Q: The target is the Rho-binding antiterminator from Ignavibacteriota: MQNYSPINCSFYDQLENAIVIKEKVLFEYLNENQSMEKYEGILLDIYSRDKAEFVKLADGCSVRLDFIHKLNDIENIGSCKI

The starting antibody Fv, with heavy (HC) and light (LC) chains each numbered sequentially, is: VH: QVQLQQSDAELVKPGASVKISCKASGYTFTSQDMHWAKQKPEQGLEWIGYINPGSGNTKYNEKFKGKATLTADKSSSTAYMQLNSLTSEDSAVYFCKRTSLEHWGQGTTLTVSS VL: DIQMTQSPASLSVSVGETVTITCRASENIEGLLAWYQQKQGKSPQLLVYAADVLADGVPSRFSGSGSGTQYSLKINSLQSEDFGSYYCQHPDEDQWTFGGGTRLEIK

Computed backbone of the complex, before any changes:
Amino acid sequence: MQNYSPINCSFYDQLENAIVIKEKVLFEYLNENQSMEKYEGILLDIYSRDKAEFVKLADGCSVRLDFIHKLNDIENIGSCKI
Amino acid sequence: QVQLQQSDAELVKPGASVKISCKASGYTFTSQDMHWAKQKPEQGLEWIGYINPGSGNTKYNEKFKGKATLTADKSSSTAYMQLNSLTSEDSAVYFCKRTSLEHWGQGTTLTVSS
Amino acid sequence: DIQMTQSPASLSVSVGETVTITCRASENIEGLLAWYQQKQGKSPQLLVYAADVLADGVPSRFSGSGSGTQYSLKINSLQSEDFGSYYCQHPDEDQWTFGGGTRLEIK
């Protein structure tokens, strides 16, 4: 299990705003197989588990916030892991 | 363009086994789990299970443990489902579907007939 | 395990009528529910996801609603191409659950 690295507040705010307004986003993240995955759709919620934070996708997937690469054209600066 | 191309219809005898394939294209095969579902004629959909094609990890609906075996071949971007000890209750259309909600395979009809 | 109860199992209606199909979950699924249309001999096609978000290209006469354990798909002003079968799905992280389906037939 990789240690969780909190993401910067600006990117977090972008995620929360997208959830609140139900924005259909283009979402890129590194999955558990170290493969870059793209998702297009709404984000449902952010939640905490095991000292990490996750976003729930509409297809049922949960993505740890520090594995997120991009939200639309906005890069997740500081998403690198330890 | 994402495509999930399944193998052709099968007509088999009771007691045999069959292996249904699902070839993925238009996306990175290891980026999503591959799910399988069963639909008997004029009935609903039943979830069979999934495989993580990157790790090979599987999870099965308890009803299908021992009946279905899921595998994946990364080099050919193909997922497989083997069904064992076939009976007439296994006659159905079987679908592969990746985690993304929009994409289903076209279905493979299995007919088990004495 | 979460169970999905879909009703009605079948429905005979005329073109132009309004139809409502329901799915009930055995526990709160927090809006994580999709609706599919399936024409005979075809694979399912996504209509609605996240309970109320219309998939791209789906006519606006379709709408989803609901929260908690109770969800609905509404089809306003039915068209001839809307006849077929409809399924709800809860795509949980670990497993999927489908409703039993609704066959929508021309009266």
């Amino acid at each position: 299990m990789q240690n969780y690295s909190p993401i910067n507040c600006s990117f977090y705010d972008q995620l929360e705003n997208a959830i609140v307004i139900k924005e259909k986003v283009l979402f890129e993240y590194l999955n558990e197989n170290q493969s870059m995955e793209k998702y297009e759709g709404i984000l449902l919620d952010i939640y905490s588990r095991d000292k990490a934070e996750f976003v729930k996708l509409a297809d049922g997937c949960s993505v740890r916030l520090d594995f997120i690469h991009k939200l639309n054209d906005i890069e997740n600066i500081g998403s690198c892991k330890i | 363009q994402v495509q999930l191309q399944q193998s052709d219809a099968e007509l088999v005898k009771p007691g045999a086994s069959v292996k249904i394939s699902c070839k993925a294209s238009g996306y990175t095969f290891t980026s999503q789990d591959m799910h399988w579902a069963k639909q008997k004629p004029e009935q609903g959909l039943e979830w069979i299970g999934y495989i993580n094609p990157g790790s090979g990890n599987t999870k099965y609906n308890e009803k299908f443990k021992g009946k279905a075996t899921l595998t994946a071949d990364k080099s050919s971007s193909t997922a497989y489902m083997q069904l064992n000890s076939l009976t007439s209750e296994d006659s159905a259309v079987y679908f592969c579907k990746r985690t993304s909600l929009e994409h289903w395979g076209q279905g493979t009809t299995l007919t088990v007939s004495s | 395990d979460i169970q999905m109860t879909q009703s009605p199992a079948s429905l005979s209606v005329s073109v132009g009528e309004t139809v409502t199909i329901t799915c009930r979950a055995s526990e709160n699924i927090e809006g994580l529910l999709a609706w599919y249309q399936q024409k005979q001999g075809k694979s399912p096609q996504l209509l609605v996801y996240a309970a109320d978000v219309l998939a791209d290209g789906v006519p606006s006469r379709f709408s989803g609603s609901g929260s908690g354990t109770q969800y609905s798909l509404k089809i306003n002003s039915l068209q001839s191409e809307d006849f077929g079968s409809y399924y709800c799905q809860h795509p949980d992280e670990d497993q999927w659950t489908f409703g039993g389906g609704t066959r929508l037939e021309i009266k």

A: All structures and outcomes here are computed rather than measured, so read every effect on binding as a prediction.

Q: The first candidate has LC Y to F at position 49, D to N at position 52 and L to R at position 54. How does it fare?

A: It ranks far lower, so the start remains the working design. LC F49 adds contact with target K24 and I42, but LC N52 loses the salt bridge to target K22, and LC R54 loses the backbone hydrogen bond to target K24. Removing an acid and adding a positive charge beside these lysines plausibly hurts.

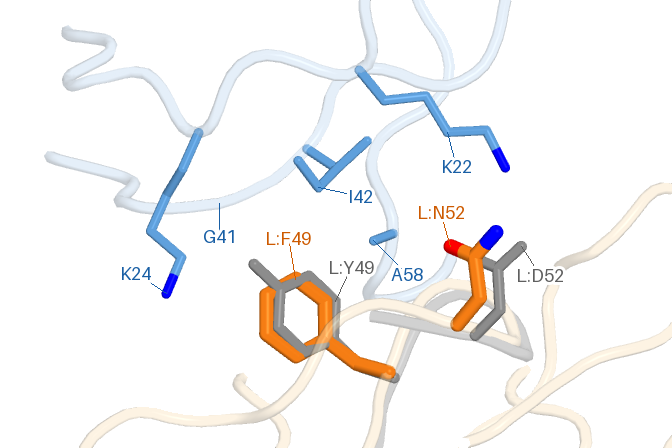
LC Y to F at position 49 and D to N at position 52 near target K22, K24 and I42, with old side chains gray, new ones orange and target residues blue. Each close-up shows one of several predicted models, with close polar atoms joined by dashes; the text counts only contacts that most of the models share.

Q: What about HC S to E at position 100 with LC L to T at position 32?

A: The ranking hardly moves, and neither substitution is kept. HC position 100 only grazes target D59 either way. The smaller LC T32 holds on to target L44 but gives up A58 and G60, suggesting that the leucine's extra reach is dispensable.

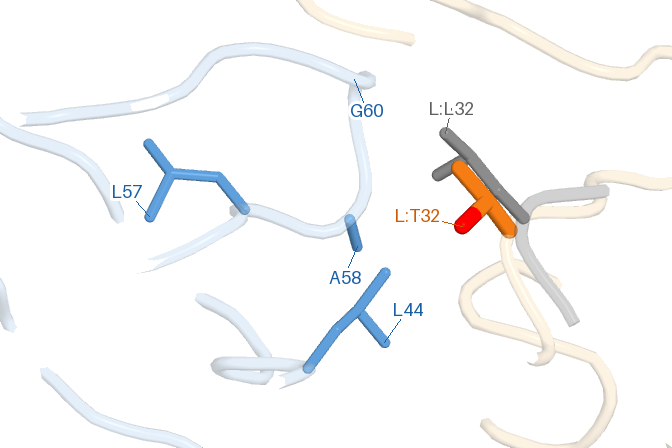
LC L to T at position 32, beside target L44, A58 and G60.

Q: And HC S to A at position 31 with LC A to L at position 50?

A: That ranks far lower. In the working design, HC S31 hydrogen-bonds through its backbone to target N31 and touches E37, while LC A50 rests against target I42. The candidate cannot be placed reliably on the target, so crowding by the leucine is only a guess.

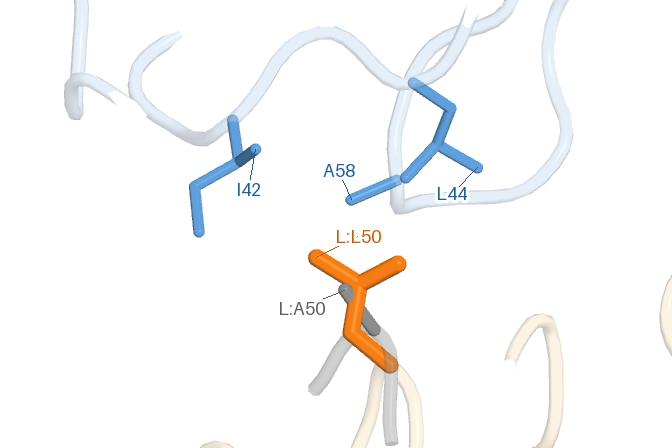
LC A to L at position 50, near target I42, L44 and A58.

Q: What comes of HC T to V at position 30, S to Y at position 31 and S to G at position 55?

A: This candidate ranks lower. HC T30 hydrogen-bonds to target N31, N33 and S35, whereas valine, lacking a hydroxyl, merely brushes N33. HC Y31 lies against target S35 and E37 without the backbone bond to N31, and HC G55 drops a faint contact with target N33. The lost hydrogen bonds are the likely cost.

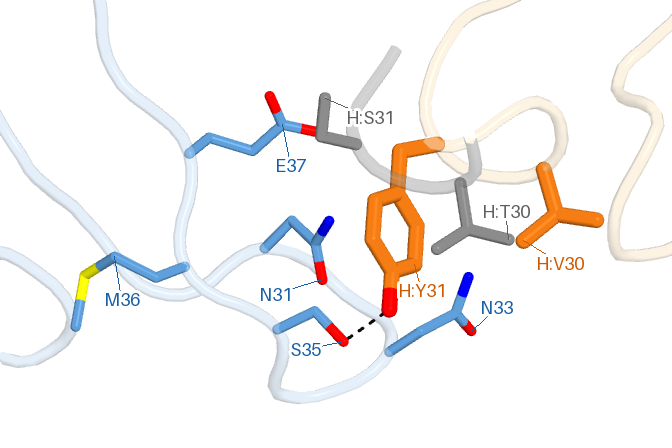
HC S to Y at position 31 and T to V at position 30, with target N31, N33, S35 and E37.

Q: Suppose HC takes S to K at position 31 and Q to K at position 32, with LC Y to F at position 49?

A: It ranks much lower. The original HC residues hydrogen-bond to target N31 and E37, and LC Y49 sits against target G41 and A58. Lysines might seem suited to a nearby glutamate, but no dependable arrangement emerges, so contacts cannot explain the drop.

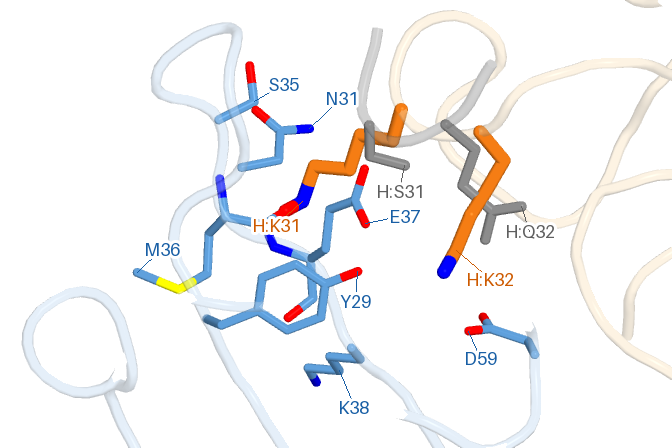
HC S to K at position 31 and Q to K at position 32, near target N31 and E37.

Q: How about LC L to E at position 54 and E to S at position 93?

A: It ranks about level, and the working design stays. LC E54 preserves the bond to target K24, which uses the binder's backbone. LC S93 trades a salt bridge to target K56 and a hydrogen bond to S62 for a backbone pairing with G60, perhaps an even exchange.

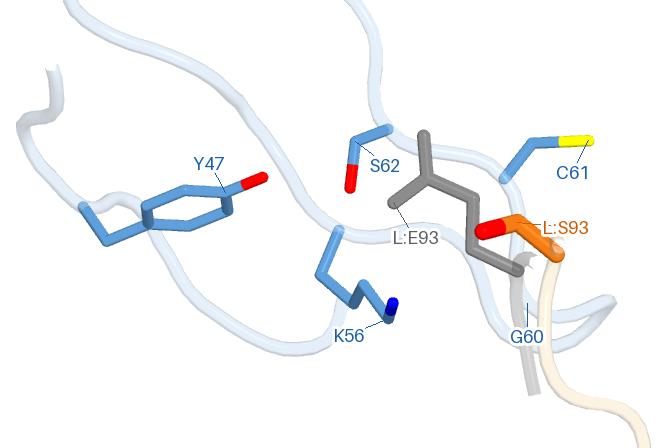
LC E to S at position 93, beside target K56, G60 and S62.

Q: What happens with HC S to V at position 31, plus LC Y to E at position 49 and L to V at position 54?

A: This ranks higher and becomes the working design. HC V31 keeps the backbone bond to target N31 but leaves E37. LC E49, a framework residue, contacts target I42 instead of G41 and A58, while LC V54 lets go of target K24. Elsewhere, HC T30 loses its bond to target S35, and LC D56 no longer sits near target E40. Less repulsion between those acids may help, but no single substitution can be credited.

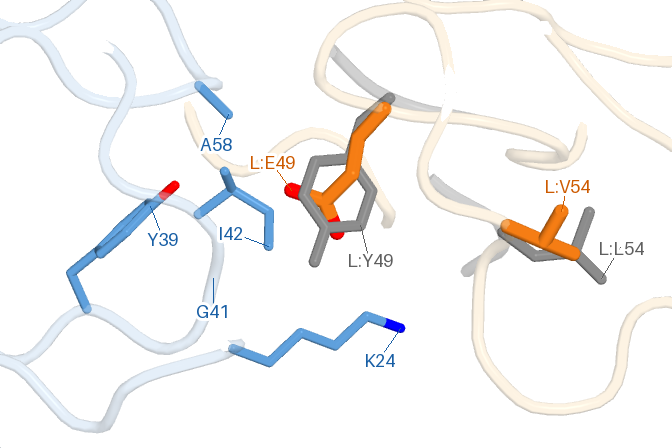
LC Y to E at position 49 and L to V at position 54, with target K24, I42 and A58.

Q: From there, what about LC G to N at position 31, E to Q at position 49 and D to E at position 56?

A: The rank is essentially unchanged, so none carries forward. LC N31, like the glycine, only skims target L44. LC Q49 gains a hydrogen bond to the backbone of target I42 and contact with A58, but LC E56 loses the salt bridge to target K24. Gains and losses may cancel.

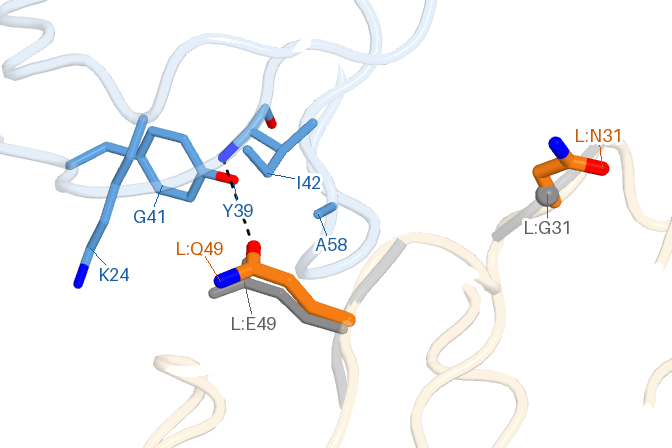
LC E to Q at position 49 and G to N at position 31, with target K24, I42 and A58.

Q: And LC L to Y at position 32 with V to F at position 54?

A: The pair ranks far lower. Beforehand, LC L32 nestles against target L44, A58 and G60, and LC V54 makes no lasting contact. Aromatic rings may be too bulky here, though there is no trustworthy model of the complex to confirm it.

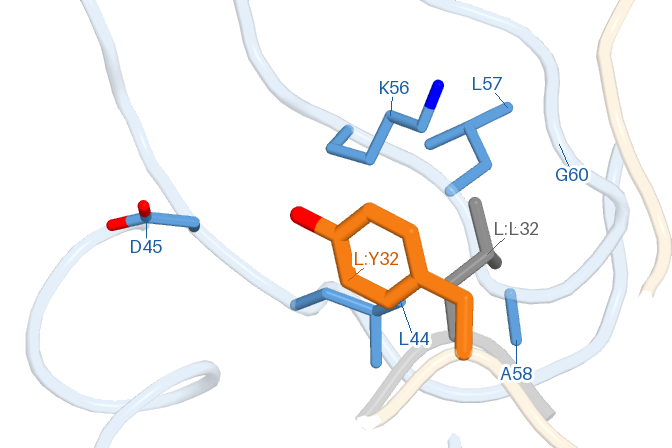
LC L to Y at position 32, near target L44, A58 and G60.

Q: What about HC D to F at position 33 and L to Y at position 101, with LC E to V at position 49?

A: It ranks much lower. The substitutions remove an acid near target E32, but also alter the residues resting on target D59 and I42. The binder's placement becomes uncertain, leaving the cause unresolved.

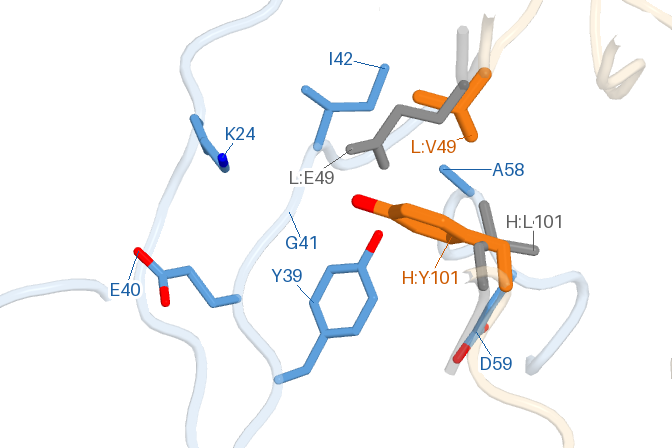
HC L to Y at position 101 and LC E to V at position 49, with target I42 and D59.

Q: How does HC V to T at position 31 do alongside LC P to L at position 91?

A: It ranks far below the working design. LC L91 still touches target D59, but the HC contacts shift: HC T31 pairs with the backbone of target K38 instead of bonding to N31, and HC N52 bonds to target E37 instead of E32. HC T30 also loses its bond to target N33. A new salt bridge from HC R98 to target E40 apparently fails to compensate.

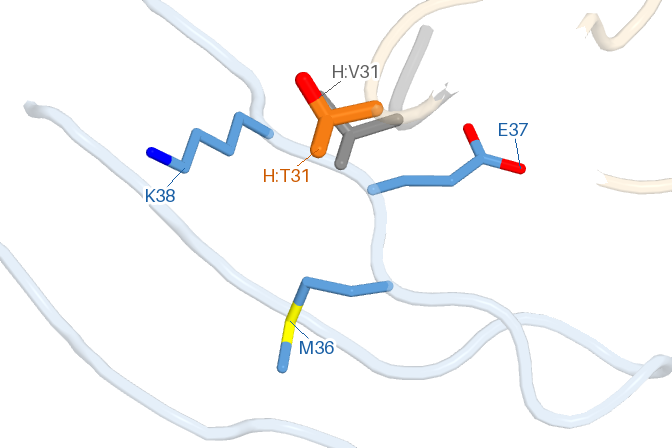
HC V to T at position 31 near target M36, E37 and K38, with the old binder laid onto the new pose.

Q: And HC V to I at position 31, N to R at position 52 and S to Q at position 55?

A: That is roughly a tie, and the working design stands. HC I31 makes backbone bonds to target N31 and N33 and touches E37. HC R52 leans on target E32 and N33 without the asparagine's hydrogen bonds, possibly offsetting that gain. HC Q55 stays peripheral.

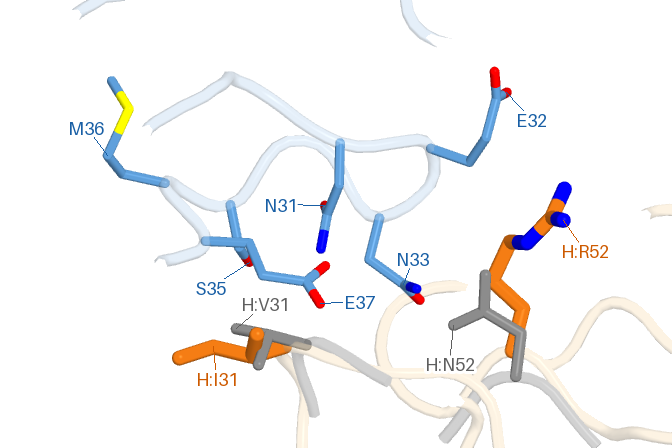
HC V to I at position 31 and N to R at position 52, with target N31, E32, N33 and E37.

Q: What follows from HC T to A at position 99 with LC V to I at position 53?

A: A far lower rank. HC T99 ordinarily sits against target D59, and LC V53 against target K22 and I42. Such modest substitutions may upset a close fit at either site, but the predicted complex is too uncertain to say.

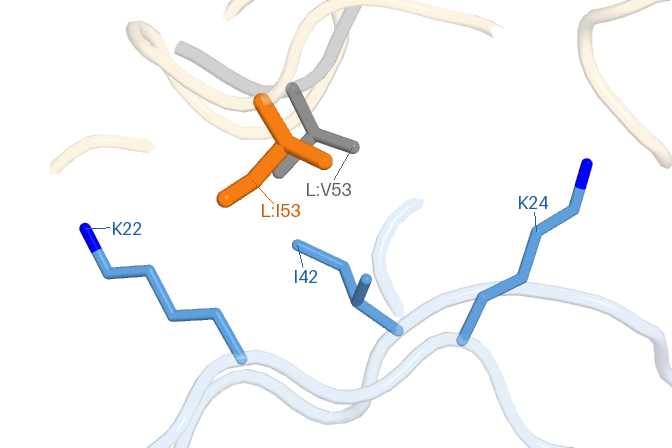
LC V to I at position 53, beside target K22, K24 and I42.

Q: What about LC E to D at position 49 and A to V at position 55?

A: This ranks much lower too. The shorter LC D49 scarcely reaches target I42, and LC position 55 has no stable contact before or after. Target K24 switches its salt bridge from LC D56 to HC E102, and HC T30 loses its bond to target N33. Keeping the charge evidently does not guarantee the same fit, though either substitution could be responsible.

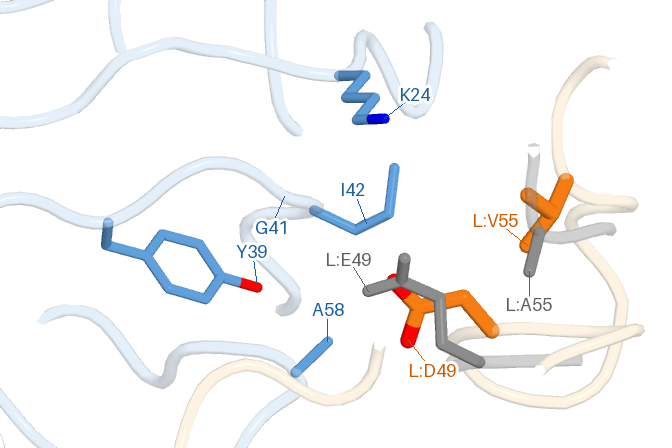
LC E to D at position 49 and A to V at position 55, with target K24, I42 and A58.

Q: How about HC D to N at position 33 with LC L to T at position 32?

A: The candidate ranks higher, and both substitutions join the working design. HC N33 removes a negative charge beside target E32 while keeping a similar shape. LC T32 retains only target L44. Elsewhere, LC A50 gains a backbone bond to target K22, LC D92 a salt bridge to target K56, and LC E93 a backbone pairing with target G60. Since LC T32 appears earlier in a level candidate, relief of repulsion is a plausible explanation, but the backgrounds differ and neither substitution is isolated.

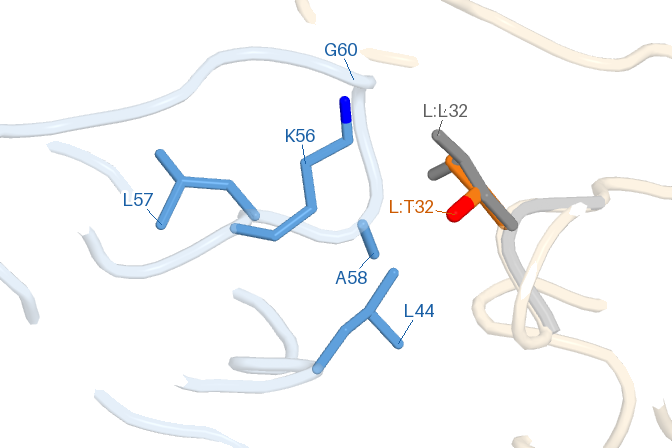
LC L to T at position 32, near target L44, K56 and G60.

Q: And HC V to S at position 31, with LC E to V at position 30 and G to L at position 31?

A: It ranks lower and is set aside. HC S31 keeps the bond to target N31 and regains E37. LC V30 removes an acid near target D45, yet it and LC L31 only graze the target around L44. LC A50 loses its backbone bond to target K22, which may outweigh the reduced repulsion.

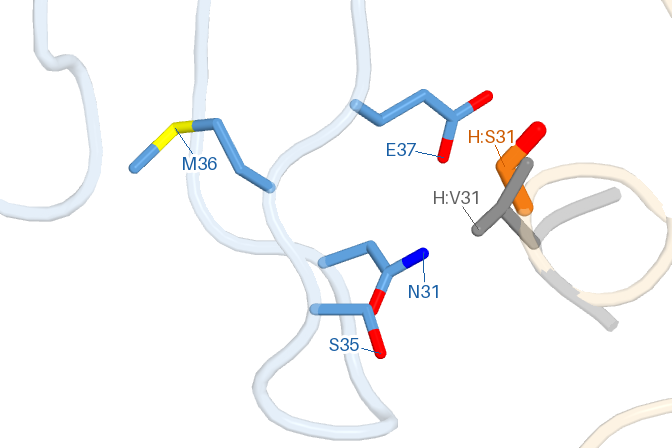
HC V to S at position 31, beside target N31, S35 and E37.

Q: Which design ranks highest overall?

A: The one carrying HC V31 and N33 with LC T32, E49 and V54. It ranks higher than the start, and its interface is predicted with moderate confidence. Its sequence is: VH: QVQLQQSDAELVKPGASVKISCKASGYTFTVQNMHWAKQKPEQGLEWIGYINPGSGNTKYNEKFKGKATLTADKSSSTAYMQLNSLTSEDSAVYFCKRTSLEHWGQGTTLTVSS VL: DIQMTQSPASLSVSVGETVTITCRASENIEGTLAWYQQKQGKSPQLLVEAADVVADGVPSRFSGSGSGTQYSLKINSLQSEDFGSYYCQHPDEDQWTFGGGTRLEIK

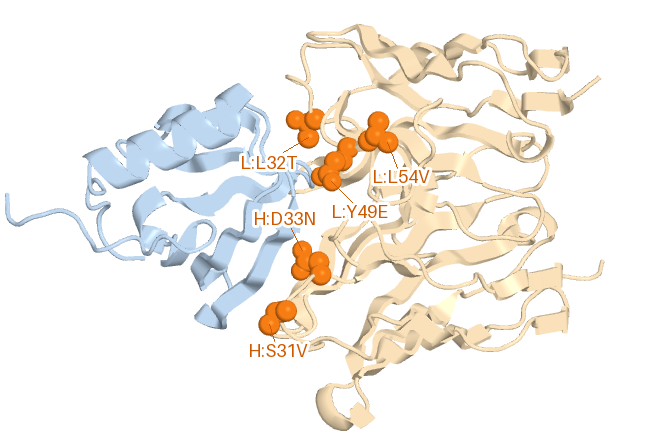
The whole final complex, with the target pale blue, the binder pale orange and side chains that differ from the start as orange spheres.

Q: So what does this target want from a binder?

A: The predictions favor acids facing its lysines: LC D52, D56 and D92 pair with target K22, K24 and K56, respectively. They favor small to medium side chains around its hydrophobic residues, with LC E49, A50 and V53 on target I42 and LC T32 on target L44. HC T99, HC L101 and LC P91 supply uncharged packing around target D59.

Along target N31 to N33, the preference is for hydrogen bonds, from the backbones of HC T30 and V31 and from HC N52, with a neutral amide at HC position 33.

Because the substitutions come in groups, the warnings are inferences. The predictions disfavor making LC positions 52 and 54 more positive, placing lysines at HC positions 31 and 32, and adding bulk at LC positions 32, 50, 53 or 91 or HC position 101. They also disfavor trading established hydrogen bonds for glancing hydrophobic contact.